# Editing a minibinder against a Bacteroidota primase C-terminal 2 domain-containing protein

The target is a primase C-terminal 2 domain-containing protein from Bacteroidota: MTFSEFQDSLQNDQPPAGLSDALRALWYAGKDDWDRSHDVAQDIHTPDGSWIHAYLHRWEGDDWNANYWYRRAGRTMPKTSLKEEWKQITETILSI

The starting minibinder: SSNRSPAELIRLIKQTKAEIASVKAQIAGYKALGHKVEAEPGPGAAEIIDAIFEILDQLTFRLMKKRRFLRELRAELANQ

Every structure and effect on binding described here came from computer prediction, and none was measured.

Variant 1. The binder took three edits: E38->P, E54->A and Q58->T. E38 had hydrogen-bonded to and rested against target W64, E54 had formed a salt bridge with target R72, and Q58 had no stable partner. The variant ranked worse and could not be placed reliably on the target. Proline may have disturbed the first helix, though the lost polar contacts could also have mattered.

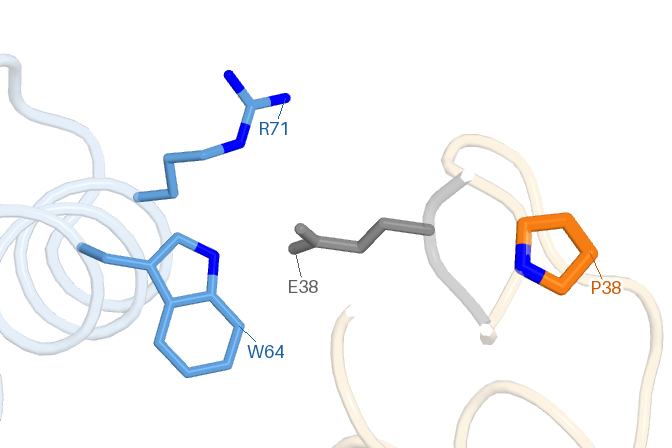
E38->P beside target W64 and R71, with the old side chain gray, the new one orange and target residues blue. Throughout, dashed lines are the polar contacts of just the one model drawn; the text follows the consensus of the predictions, so the two can differ.

Variant 2. H35->N changed a residue lying against target W64, while I49->R and D50->E replaced a nonpolar contact and a hydrogen bond with target Y68. The predicted effect was negative, and the binding position became uncertain. More polar or longer side chains may have suited these aromatic surfaces poorly.

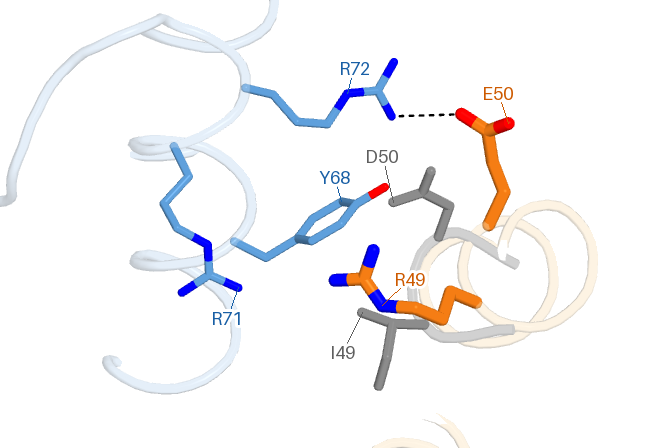
D50->E and I49->R near target Y68, R71 and R72.

Variant 3. E38->R and D50->H altered the hydrogen-bond partners of target W64 and Y68. D57->E lengthened a second-helix residue bonded to target H38, H53 and H57 and touching target W69. This was a poorer predicted binder, with no dependable bound structure to show which edit was responsible.

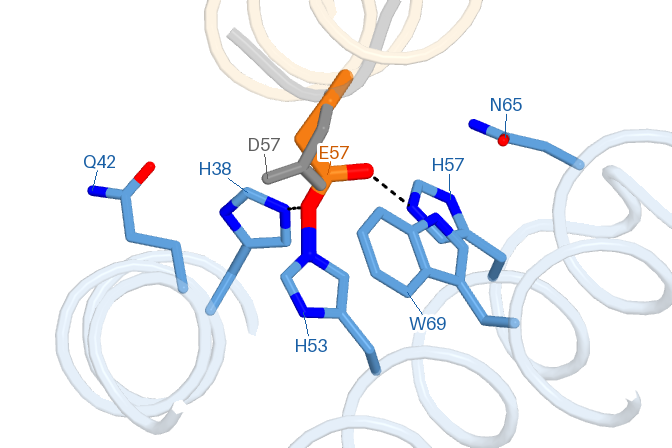
D57->E among target H38, Q42, H53, H57, N65 and W69.

Variant 4. E38->D, on its own, shortened the side chain bonded to target W64 by one carbon. The modelled interaction got weaker, and the binder's placement was again unclear. Since the charge was unchanged, glutamate's reach probably mattered.

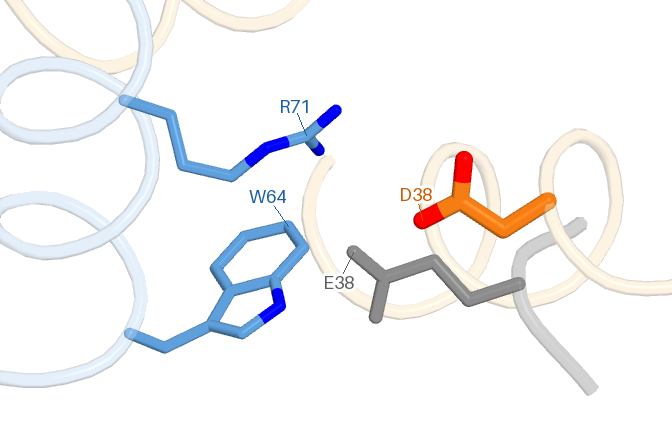
E38->D with target W64 and R71.

Variant 5. M64->T replaced a second-helix methionine that leaned on target W34. The variant ranked far better and became the parent sequence. T64 kept that contact, touched target D35 and hydrogen-bonded to target D39. Nearby, binder T60 reached target H38, and binder R67 and R68 formed salt bridges with target D35 and D39, respectively. A short side chain with a hydroxyl probably let the helix settle against this acidic patch.

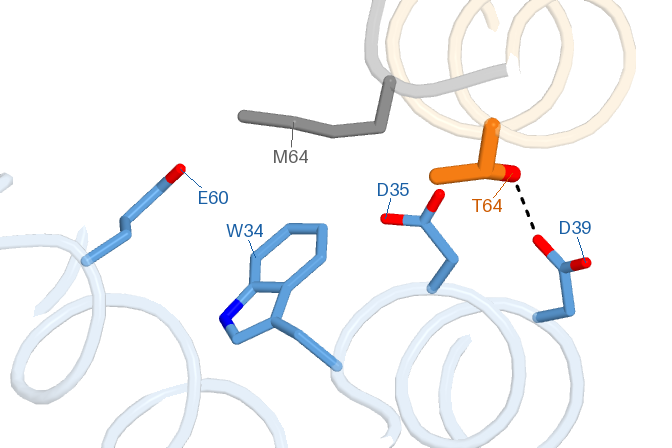
M64->T near target W34, D35, D39 and E60.

Variant 6. T60->I put a larger, nonpolar residue where threonine touched target W34 and H38. The predicted effect was negative. Isoleucine kept the same partners and binder D57 picked up target W69, so the contacts did not explain the drop.

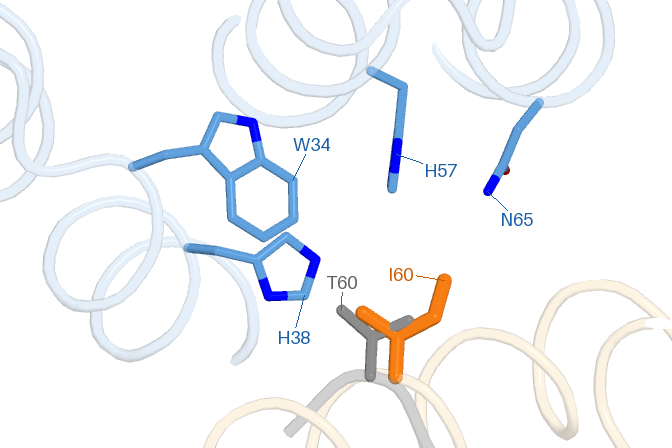
T60->I with target W34, H38, H57 and N65.

Variant 7. H35->K exchanged the ring resting on target W64 for a flexible, charged chain. It made a poorer predicted binder. Lysine still touched the tryptophan, but perhaps fitted its flat face less well.

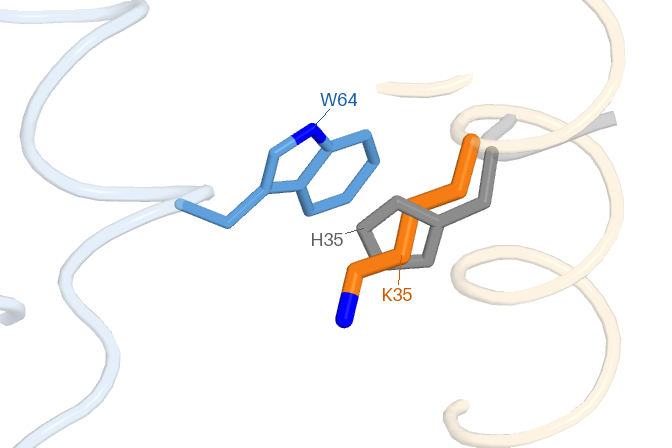
H35->K beside target W64.

Variant 8. The edits were H35->L, F53->L and R67->V. H35 had touched target W64, F53 had nestled against target W64, N65 and Y68, and R67 had paired with target D35. The modelled interaction got much weaker, with no trustworthy docking position. Losing two rings and a salt bridge together plausibly cost too much.

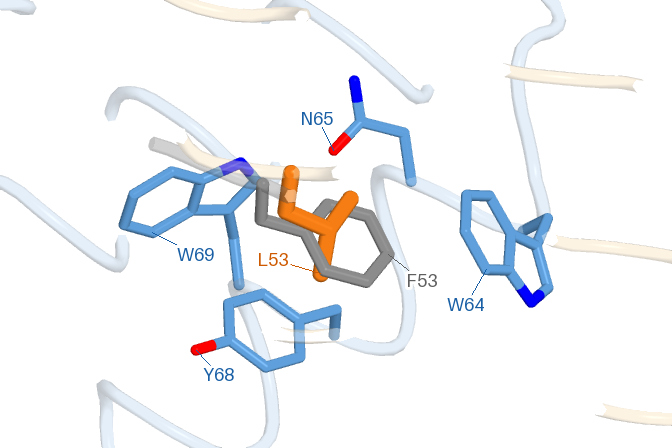
F53->L among target W64, N65, Y68 and W69.

Variant 9. H35->K, at target W64, and T60->I, at target W34 and H38, were combined with R74->E, at a position with no lasting target contact. The ranking was essentially unchanged, and the parent sequence stayed. K35 and I60 kept the old partners, and E74 found none. The contacts left unexplained why two individually unfavorable edits were tolerated here.

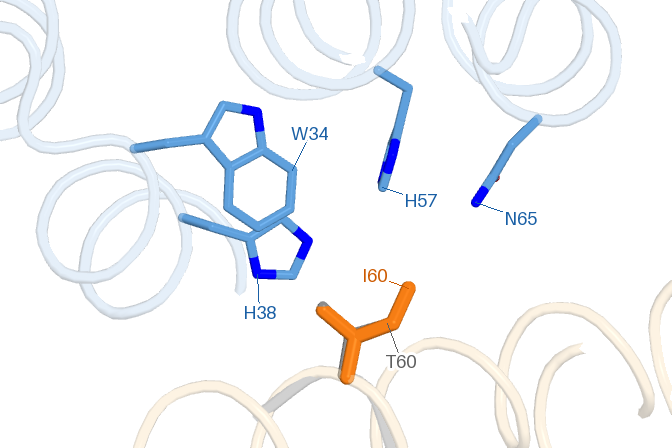
T60->I alongside target W34, H38, H57 and N65.

Variant 10. G34->Y enlarged a residue that only grazed target W64, E38->G removed the side chain bonded to that tryptophan, and F61->H changed a ring lying on target D39 and Q42. The variant ranked far worse and had no reliable bound arrangement. Losing E38 was a plausible cause, given variant 4, though tyrosine might also have crowded the site.

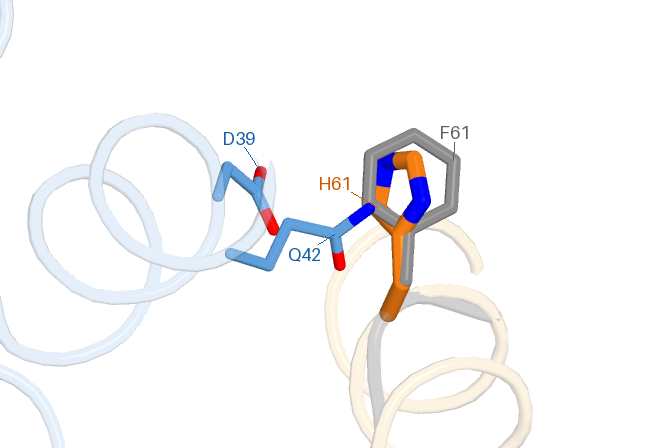
F61->H near target D39 and Q42, with the variant overlaid on the parent sequence's pose.

Variant 11. D57->N neutralized the residue bonded to target H38 and H53, T60->I changed the contact with target W34 and H38, and F61->G removed the ring on target D39 and Q42. The modelled interaction got stronger, making this the parent sequence. N57 bonded to target H53, I60 kept threonine's partners, and G61 only brushed the surface. Binder K65 gained a salt bridge with target D39. Removing the ring may have opened the way to that aspartate, but no single edit could be credited.

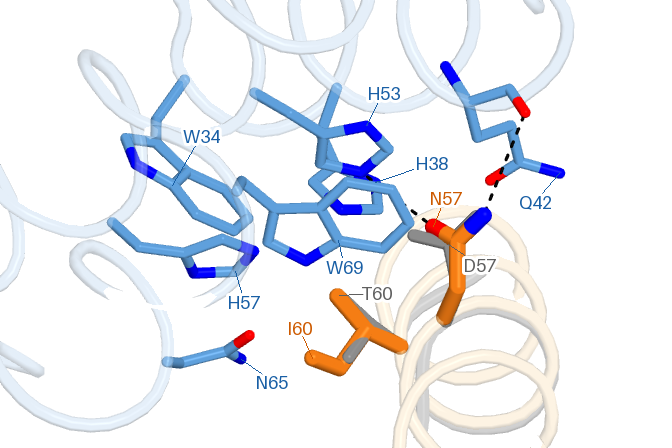
D57->N and T60->I with target W34, H38, Q42, H53, H57, N65 and W69.

Variant 12. L9->K and S22->E changed first-helix positions without persistent target contacts, while L56->I reshaped a residue touching target W64. The result was a better predicted binder, and all three edits were carried forward. I56 still met the tryptophan, and K9 and E22 made no lasting contacts. The gain had no clear source at the interface.

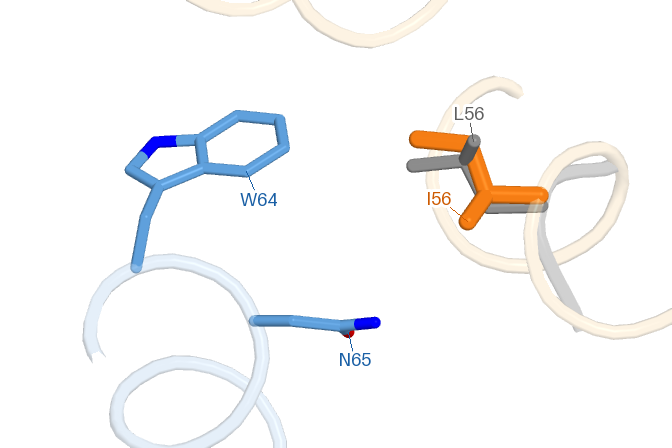
L56->I beside target W64 and N65.

Variant 13. E38->K and D50->W replaced the acids bonded to target W64 and Y68, and I60->Q altered the contact with target W34 and H38. The predicted effect was strongly negative, and the binder could not be positioned with confidence. A charge reversal and a bulky ring probably disrupted the hydrogen bonds, though glutamine may have contributed.

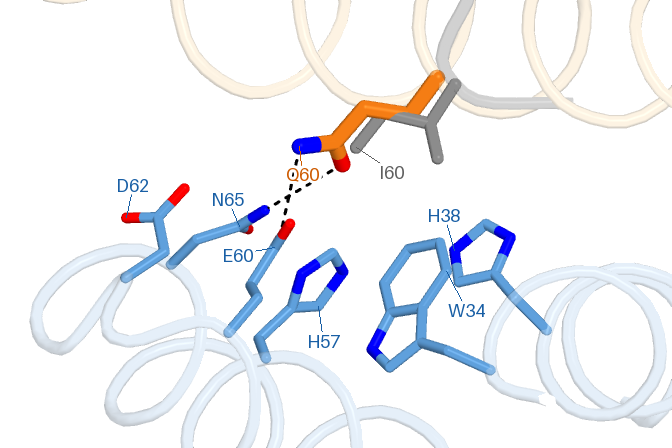
I60->Q near target W34, H38, H57, E60, D62 and N65.

Variant 14. F53->I replaced the ring against target W64, N65 and Y68, R67->H changed the salt-bridge partner of target D35, and R68->Q removed a positive charge close to target R36. The variant ranked far worse. I53 lost target N65, H67 touched and hydrogen-bonded to target D35, and Q68 had no stable partner. Binder I49 and D50 let go of target Y68, with I49 moving to target W64, while binder K31 stopped lying against that tryptophan. Binder R71 now sat near the like-charged target R36. The smaller residue at 53 may have let the interface slip.

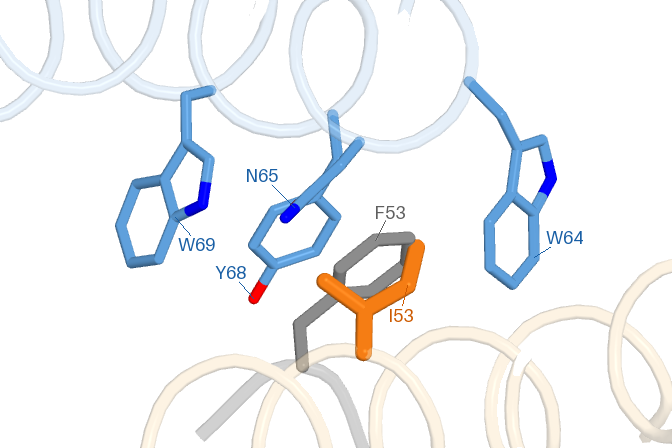
F53->I with target W64, N65, Y68 and W69.

Variant 15. G34->A and H35->K changed residues that brushed and rested on target W64, respectively. N57->D restored the acid where asparagine bonded to target H38 and H53. This was a much poorer predicted binder. A34 and K35 both touched the tryptophan, and D57 kept those bonds and reached target W69. Binder E54 and I60 also gained target R72 and H57, respectively. However, binder T64 lost its bond to target D39, and binder R67 its salt bridge with target D35. Those losses at the acidic patch may have outweighed the gains.

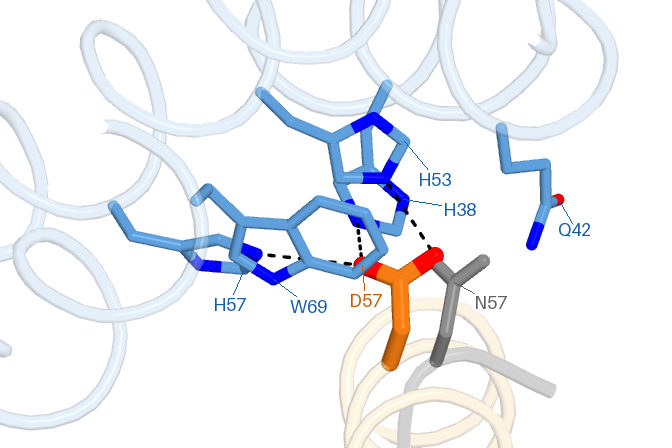
N57->D among target H38, Q42, H53, H57 and W69.

Variant 16. E38->A removed the hydrogen-bonding group at target W64, F53->M replaced the ring on target W64, N65 and Y68, and R67->F removed the charge facing target D35. The modelled interaction got far weaker, leaving no credible bound structure. Several anchors were probably lost at once.

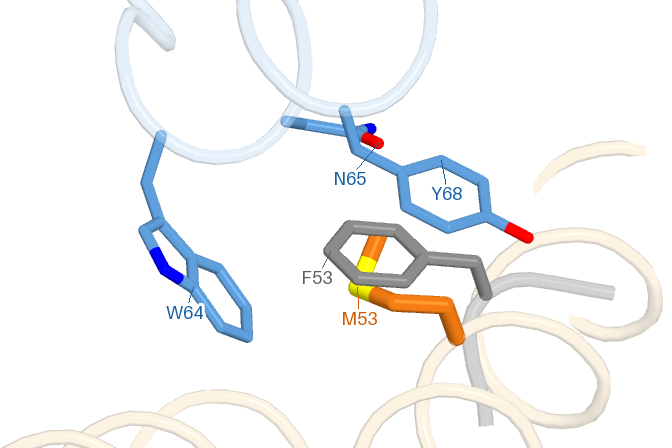
F53->M beside target W64, N65 and Y68.

The best design was variant 12, which ranked far better than the start and had a confidently predicted interface. It carried L9->K, S22->E, L56->I, D57->N, T60->I, F61->G and M64->T.

Its sequence: SSNRSPAEKIRLIKQTKAEIAEVKAQIAGYKALGHKVEAEPGPGAAEIIDAIFEIINQLIGRLTKKRRFLRELRAELANQ

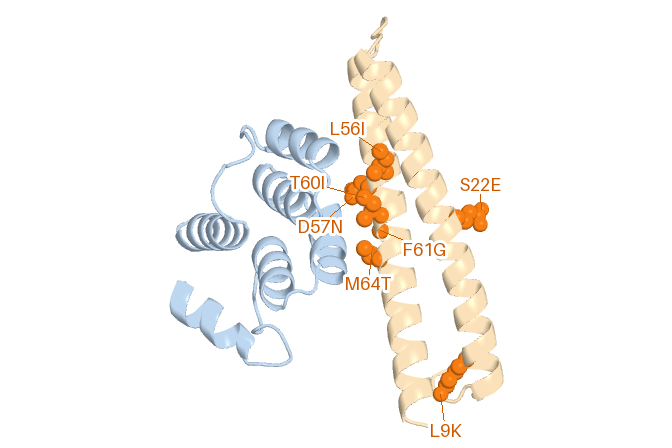
The final complex, with the target pale blue, the binder pale orange and side chains that differ from the start as orange spheres.

The predictions favored a binder that surrounded target W64 and Y68. Binder E38 and D50 supplied hydrogen bonds, while H35, I49, F53 and I56 provided rings and nonpolar surface. Binder K31 touched the tryptophan and paired with target D62. Every variant that changed E38, D50 or F53 ranked worse, though only E38->D was tested alone.

Along the second helix, the best design had polar N57 at target H38 and H53, I60 against target W34 and H38, and tiny G61, a set favored as a group. The clearest single gain came from small, hydroxyl-bearing T64 beside target D35 and D39, with binder K65, R67 and R71 supplying positive charge to those acids. The predictions argued against shortening E38 or returning to a long methionine at 64 and, less directly, against giving up the F53 ring or the R67 salt bridge.